Substitutions in a minibinder against UbiX

The target is the flavin prenyltransferase UbiX from Desulfurobacteriaceae.

Target sequence: MKRVIVGITGASGSIYGKRIVEVLVANSYLVDIIFSEIGKKVFEYEIGMTVEEFVDSFPREQVTLFSHNDLFALPSSGSYQAIGMIIAPCSAGTLGHIASGTTRNLIHRAADVTLKEKRSLILVLRETPLNRIHIENMLKVNDAGATILPASPGFYGKPQKVDDLVNFVVERALRALTGKEFNLIKNWGE

Starting minibinder: SEYAEELKEFVDEEDREYRETMDRIAREHGLDLERVRRLYQSFFGEIKEDVAEYLEELEEEEQ

Co-folded model of the target and the binder:
């Protein structure tokens, strides 16, 4: 099985990270999950389940949870095989660390390794309104080989629209990472 | 369908908001406008295309 590293940070939009993990596991990928400290709190608030409950809902052989504090964990090594990394949601702070090359946690370190090894790095950025620093950081990481995909703000009052747009964004992110079609919208009843 | 048109309108409005904001900031601060435009155009082009395919499929099913 191919391995994907998934970082979940403290921007609103934990559903993007949740859905990406679900689709990858359903498609026979190995998934390494790293929550940032704030990402864990936001995920538990928005999703209504603990990160442990979420991880334990998958086959144990497919999903591994790494601590963001463990800078010597396997994702920190270029010899650890992964096809790439997705950070969803990616906070502006996480974008800034990646753009500057600073590593405060395992998500930043794994992203640095992903870029160094010329593997796909996909950032699903949740930030609005944007400012100059955000745009400059986006240009910088894009020049370094990362793909940035904006995540829309919330869709209150329209649950079906939220699910469909989440699936459009997730499909694009996974296509950018894998080059494969997942048909998350067209195959809704399959 | 009404849902499909609302989804398309929402995606188009998100694209427009990002485009106008990034363009304005790039012009105001002398950022490389062509690089900034490529950045946001690549993000929304494929999503809009996927939405258009979905809407076409829904329309065919209604016939």
């Amino acid at each position: 099985m191919k391995r994907v590293i998934v970082g979940i940070t403290g921007a609103s939009g934990s559903i993007y990270g949740k859905r990406i993990v679900e689709v990858l596991v359903a498609n026979s990928y190995l998934v390494d999950i790293i929550f940032s400290e704030i990402g864990k709190k936001v995920f538990e608030y928005e999703i209504g389940m603990t990160v442990e409950e979420f991880v334990d809902s998958f086959p144990r052989e497919q999903v591994t949870l790494f601590s963001h504090n463990d800078l010597f964990a396997l994702p920190s090594s270029g010899s650890y095989q992964a096809i790439g990394m997705i950070i969803a949601p990616c906070s502006a702070g996480t974008l800034g660390h990646i753009a500057s090359g600073t590593t405060r946690n395992l998500i930043h370190r794994a992203a640095d390794v992903t870029l160094k090894e010329k593997r796909s790095l996909i950032l699903v950025l949740r930030e609005t309104p944007l400012n100059r620093i955000h745009i400059e950081n986006m240009l910088k990481v894009n020049d370094a080989g990362a793909t940035i995909l904006p995540a829309s703000p919330g869709f209150y009052g329209k649950p079906q629209k939220v699910d469909d747009l989440v699936n459009f964004v997730v499909e694009r992110a996974l296509r950018a990472l894998t080059g494969k079609e997942f048909n998350l919208i067209k195959n809704w009843g399959e | 369908s009404e849902y499909a048109e609302e989804l398309k309108e929402f995606v188009d409005e998100e694209d427009r908001e990002y485009r106008e904001t990034m363009d304005r900031i790039a012009r105001e601060h002398g950022l490389d406008l062509e690089r900034v435009r490529r950045l946001y155009q690549s993000f929304f082009g494929e999503i809009k295309e996927d939405v258009a395919e979905y809407l076409e499929e829904l329309e065919e099913e209604e016939q």

All structures and effects on binding described here come from computation, and none has been measured.

1. What does Y3F+Y40F do to the starting design? Binder Tyr3, in the first helix, rests against the target's Gln160, Lys161 and Asp164 and hydrogen-bonds to Asp164, while binder Tyr40, in the second helix, has no steady contact with the target. The pair is predicted to impair binding, so the starting design remains the current lead. The variant cannot be placed reliably on the target, which leaves its contacts unknown. Phenylalanine lacks the hydroxyl needed for the bond to Asp164, a plausible cost, though Y40F may also contribute.

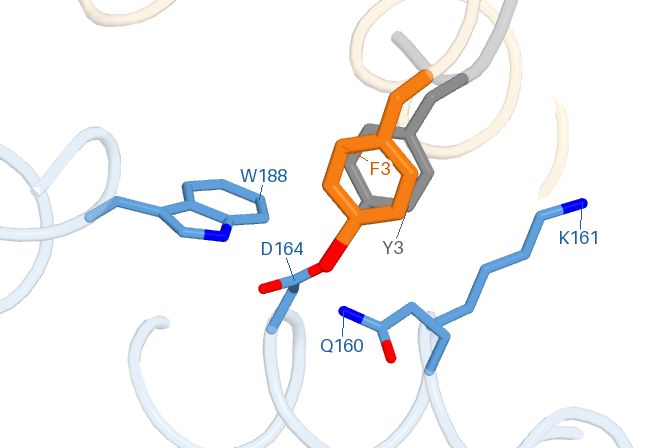
Y3F, with the old side chain in gray, the new one in orange, and target residues Gln160, Lys161, Asp164 and Trp188 in blue. Here and below, any dashes link polar atoms that lie close in one sampled model; some don't hold up in repeat predictions, and the text doesn't count them.

2. How does R35H+E57D, in the second helix, fare? Binder Arg35 lies against target Leu139, hydrogen-bonds to its backbone and forms a salt bridge with target Asp143, whereas binder Glu57 only grazes target Lys186. This round is predicted to impair binding and is not kept. No dependable model of the complex emerges. Histidine is shorter than arginine and mostly uncharged, so it may fail to hold Asp143, but this round alone cannot separate the two substitutions.

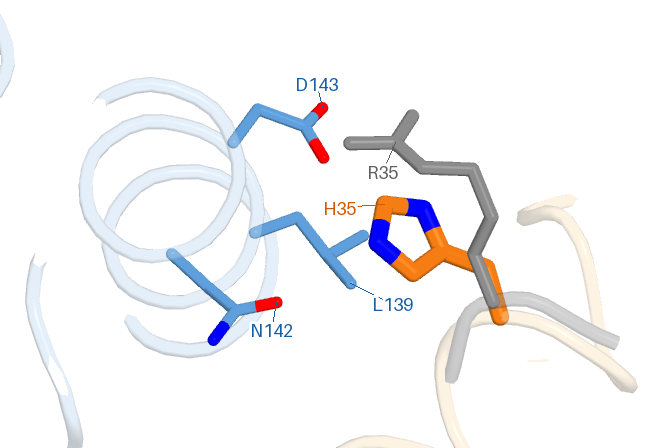
R35H with target residues Leu139, Asn142 and Asp143.

3. What happens with E57D alone, which shortens the binder glutamate that brushes target Lys186? Predicted binding is essentially unchanged, and the current lead stays. Binder Asp57 makes no steady contact with the target, and binder Tyr3 loses touch with target Gln160. Neither contact seems to matter much, and the result points to R35H as the likelier cause of the loss in round 2.

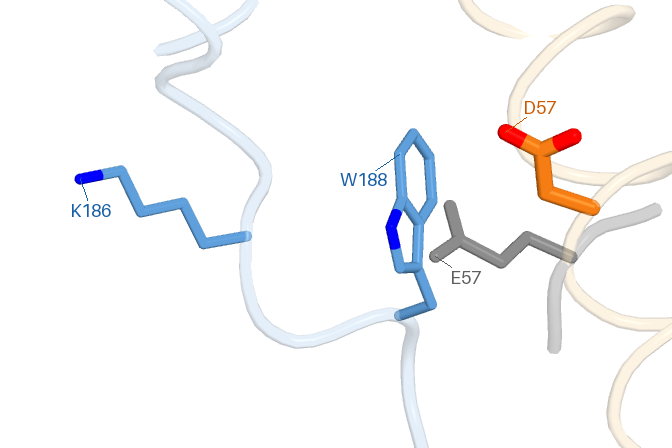
E57D with target residues Lys186 and Trp188.

4. What is the effect of F44I+V51R? Both positions lie in the binder's second helix, where Phe44 meets target Pro150 and Val51 meets target Phe168. Together the substitutions are predicted to impair binding, and they are dropped. The variant's position on the target is too uncertain to read contacts from. Isoleucine may cover the proline less well than a flat ring does, or a long, charged arginine may fit poorly where valine made a compact nonpolar contact.

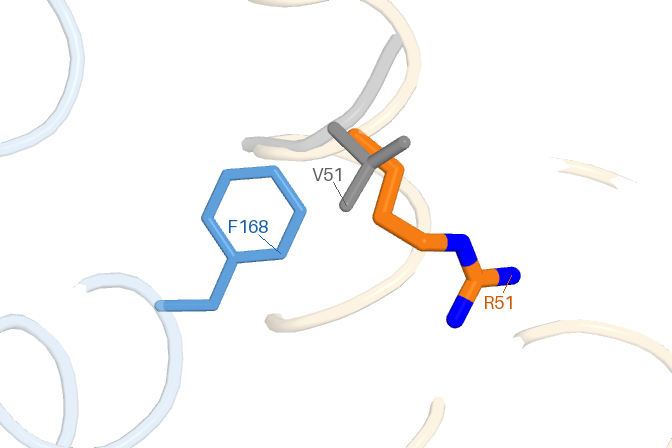
V51R with target residue Phe168.

5. Does L31V, in the loop between the binder's helices, make a difference? Binder Leu31 sits against the target's Ile135 and Glu136. The substitution is predicted to impair binding, so leucine stays. There is no trustworthy bound structure to inspect, but valine is shorter and branches closer to the backbone, so it may fall short of the target or alter the shape of the loop.

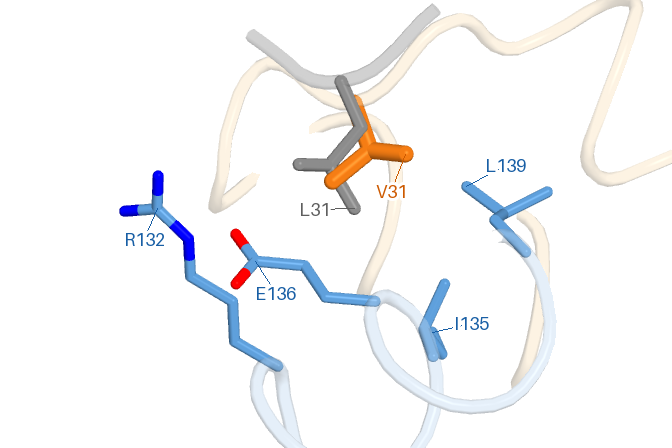
L31V with target residues Arg132, Ile135, Glu136 and Leu139.

6. What comes of E14Y+L31K? Binder Glu14, in the first helix, touches target Ser152, and binder Leu31 is the loop residue against target Ile135 and Glu136. The prediction is for impaired binding, and neither substitution is carried forward. The variant settles into no convincing arrangement with the target. Together with the valine result, this suggests that position 31 needs leucine's nonpolar reach, although the bulky tyrosine at position 14 could also be responsible.

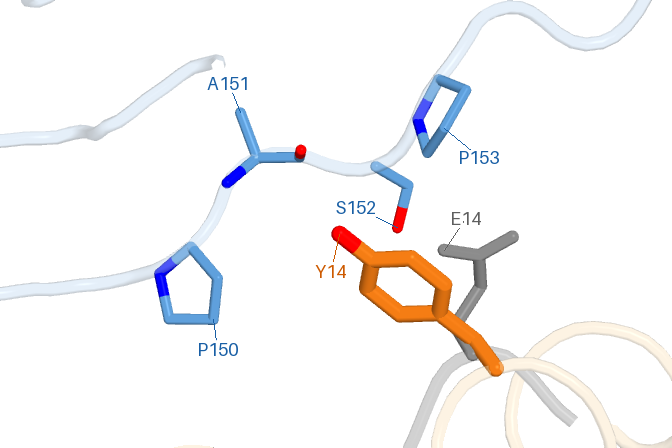
E14Y, overlaid on the earlier design's pose, with target residues Pro150, Ala151, Ser152 and Pro153.

7. How does the interface respond to R35E, which reverses the charge of the binder arginine lying on target Leu139 and paired with target Asp143? The reversal is predicted to impair binding, and the starting design is still the current lead. The new contacts cannot be modelled with confidence. The likely reason is electrostatic, since an attraction to Asp143 would give way to repulsion between two carboxylates.

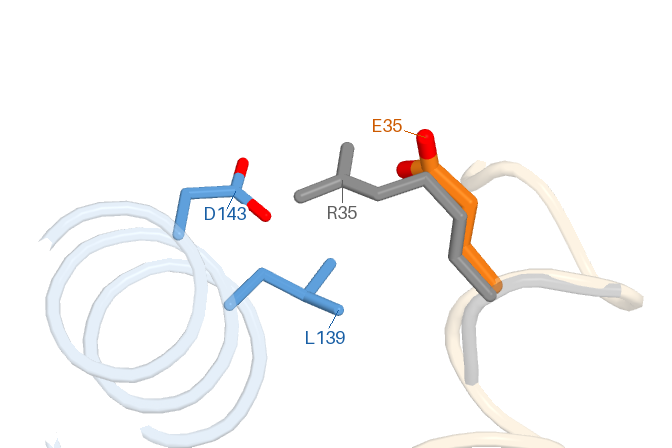
R35E with target residues Leu139 and Asp143.

8. What does E14I+I47L do? Binder Glu14 contacts target Ser152, and binder Ile47, in the second helix, leans on target Arg172. The pair is predicted to improve binding, and this variant becomes the current lead. Ile14 now meets target Pro150, while Leu47 reaches the target's Pro150 and Phe168 as well as Arg172. Binder Asp50 gains a salt bridge to Arg172, and binder Phe43 trades target Leu149 for Asn142 and Thr147. The binder's Tyr3 and Phe10 lose target Gln160 and Phe155, respectively. Better nonpolar cover around Pro150 may explain the gain, but neither substitution can be credited alone.

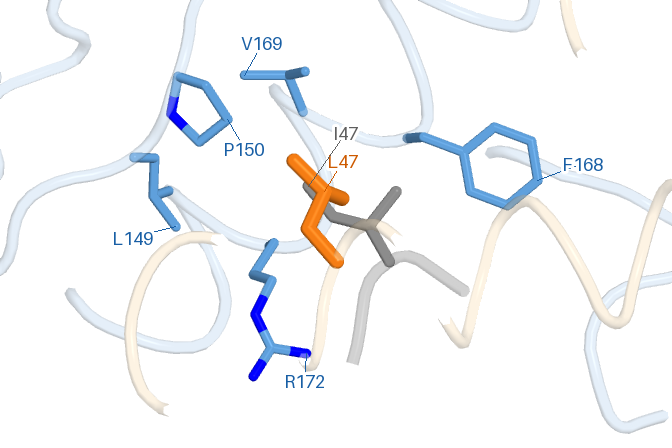
I47L with target residues Leu149, Pro150, Phe168, Val169 and Arg172.

9. How does the new lead take E46Q+V51E? In its second helix, Glu46 forms a salt bridge with target Arg172, and Val51 rests on target Phe168. The combination is predicted to impair binding and is set aside. No reliable placement on the target is found. Glutamine gives up the charge that paired with Arg172, and glutamate puts a charge beside a nonpolar ring. Rounds 4 and 9 both fit a preference for a nonpolar residue at position 51, though each includes a second substitution.

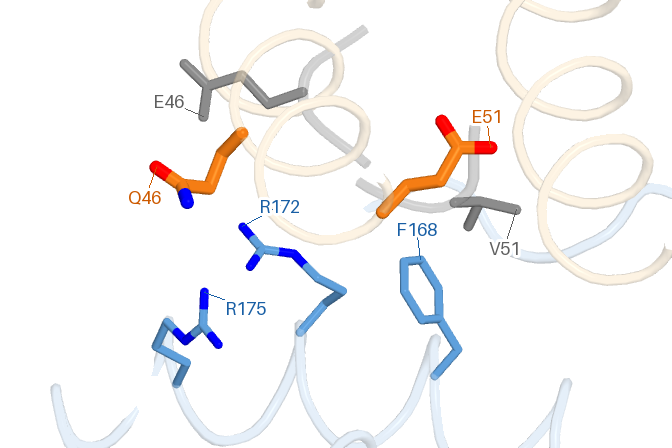
E46Q+V51E with target residues Phe168, Arg172 and Arg175.

10. What follows from M22F? Binder Met22, in the first helix, lies against the target's Leu130 and Ile135. The substitution is predicted to improve binding greatly, and it joins E14I+I47L in the current lead. Phe22 keeps those neighbours and adds target Met138, and the binder shifts on the target. Binder Glu6 gains a salt bridge with target Lys161, and binder Phe10 meets target Lys158 and Lys161. Meanwhile binder Ile14 leaves target Pro150, and binder Phe43 leaves target Asn142 and Thr147. The broad, rigid ring probably fills this hydrophobic patch better than methionine, and the shift may supply part of the benefit.

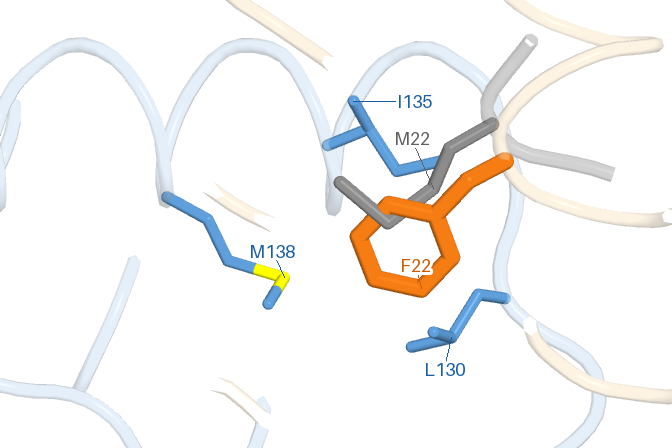
M22F with target residues Leu130, Ile135 and Met138.

11. What about R35Q, which puts a neutral amide in place of the binder arginine that touches target Leu139 and forms a salt bridge with target Asp143? It is predicted to impair binding, so Arg35 is retained. Gln35 still lies against Leu139, but its link to Asp143 is now a hydrogen bond. Taken with the histidine and glutamate variants, this suggests that the site favors a full positive charge on a long side chain.

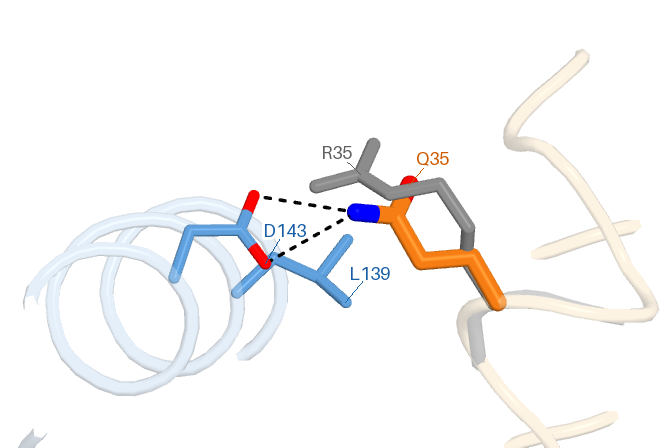
R35Q with target residues Leu139 and Asp143.

12. Does I14V change anything? In the current lead, binder Ile14 sits against the target's Pro153 and Phe155. Binding is predicted to stay about the same, and the lead keeps isoleucine. Val14 holds on to Phe155 but no longer reaches Pro153, which suggests that the contact made by isoleucine's extra carbon is worth little.

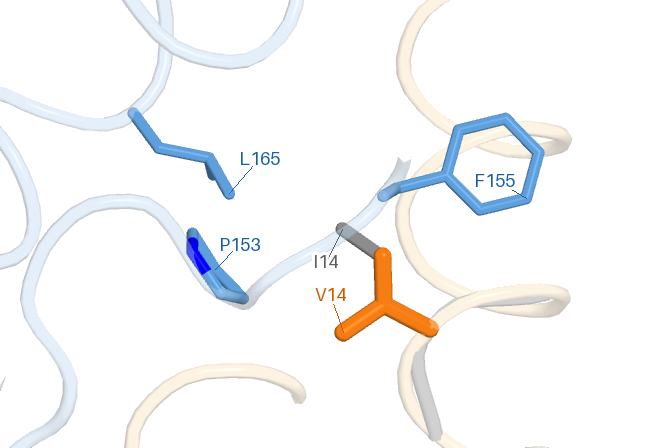
I14V with target residues Pro153, Phe155 and Leu165.

13. What is the result of E17V, which makes a nonpolar residue of the binder's first-helix glutamate lying against target Phe155? The computed effect on binding is negligible, and the substitution is not adopted. Val17 only skims the target's Phe155 and Tyr156. Its chemistry should suit these rings, but it is probably too short to bury much surface against them.

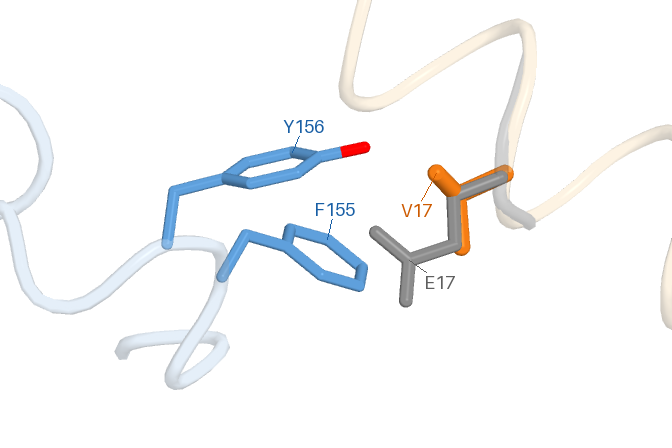
E17V with target residues Phe155 and Tyr156.

14. How does I25H+F44S fare? Binder Ile25, in the first helix, nestles against the target's Asn131, Arg132 and Ile135, while binder Phe44 covers target Pro150. The pair is predicted to impair binding severely, and the current lead stands. His25 keeps the same neighbours, but Ser44 hardly reaches Pro150, and the binder's Tyr18 and Leu47 lose that proline too. Binder Tyr3 no longer rests against target Asp164. New contacts from the binder's Glu6, Tyr18 and Phe43 to the target's Lys161, Thr128 and Leu125, respectively, do not compensate. Uncovering Pro150 is a likely cause, though a polar histidine beside Ile135 may add to the cost.

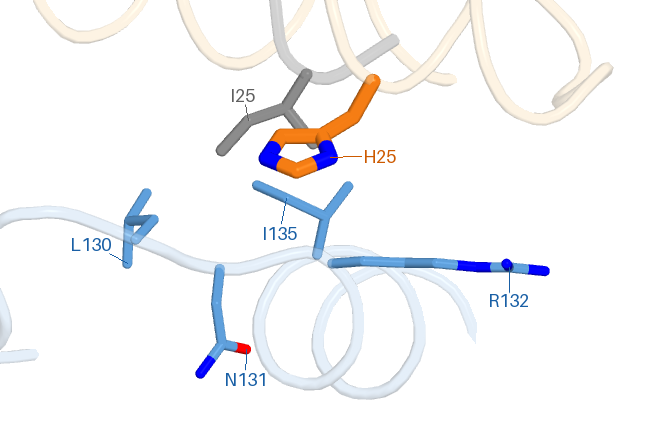
I25H with target residues Leu130, Asn131, Arg132 and Ile135.

15. What happens with L7F+D23E, both in the first helix? Binder Leu7 touches target Lys161, and binder Asp23 has no steady partner on the target. This round is predicted to improve binding, and the variant becomes the current lead. Phe7 keeps Lys161 and extends to the target's Asp164, Leu165, Phe168 and Trp188, while Glu23 also lacks a steady partner. The binder's Ala4 and Leu55 now meet Trp188 as well, and binder Tyr3 rests against target Gln160 in place of Asp164, to which it still hydrogen-bonds. The contacts suggest that the new ring fills a partly aromatic pocket, but the two substitutions are not tested apart.

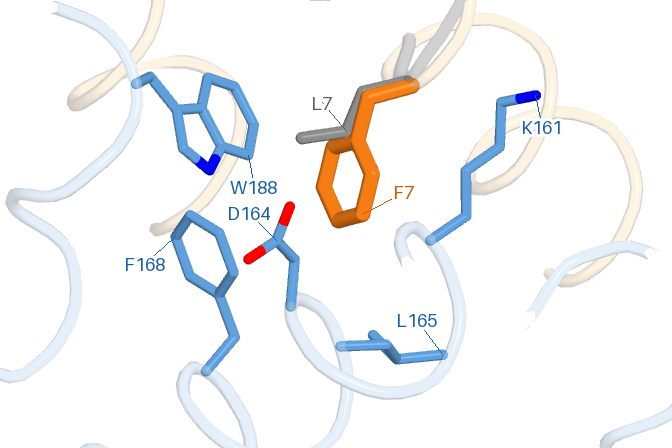
L7F with target residues Lys161, Asp164, Leu165, Phe168 and Trp188.

The best design overall is the lead from round 15, which carries L7F+E14I+M22F+D23E+I47L. Its complex is modelled with confidence, and it is predicted to bind far better than the starting design.

Final minibinder: SEYAEEFKEFVDEIDREYRETFERIAREHGLDLERVRRLYQSFFGELKEDVAEYLEELEEEEQ

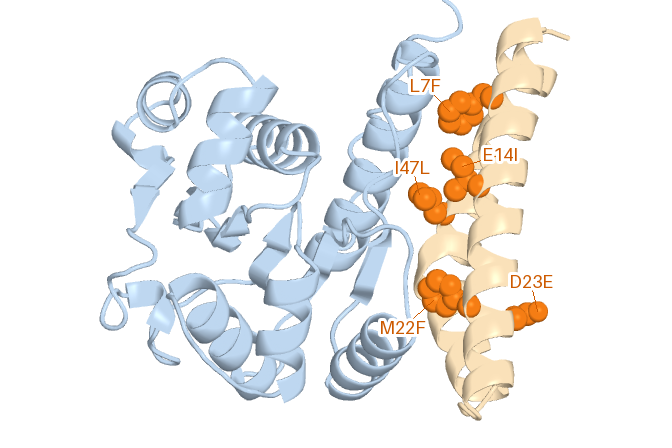
The whole final complex, with the target in pale blue, the binder in pale orange and the side chains that differ from the start as orange spheres.

What does this target want from a binder? The predictions favor a broad nonpolar face spread over both helices. The clearest case is phenylalanine at binder position 22, against the target's Leu130, Ile135 and Met138. Binder Phe7, near target Phe168 and Trp188, and binder Leu47 also appear favorable, although each arrives with another substitution. The binder's Tyr18, Phe43, Phe44 and Leu47 surround target Pro150. Its Ile25, Leu31, Val36 and Leu39 line the target stretch from Asn131 to Asn142, and its Val51 and Tyr54 cover target Phe168.

Around that face, the predictions favor complementary polar groups, above all arginine at binder position 35 opposite target Asp143. The final model also pairs the binder's Glu46 and Asp50 with target Arg172, Asp50 with target Arg175, binder Glu6 with target Lys161, and binder Tyr3 with target Asp164. There is some latitude in the binder for valine at position 14 or 17 and for aspartate at 57.

The predictions argue against neutralizing or reversing the charge of binder Arg35, and against shortening binder Leu31. On the weaker evidence of paired substitutions, they also discourage a smaller residue at binder position 44, a charge at 31 or 51, histidine at 25, and removal of the Tyr3 hydroxyl or the Glu46 charge.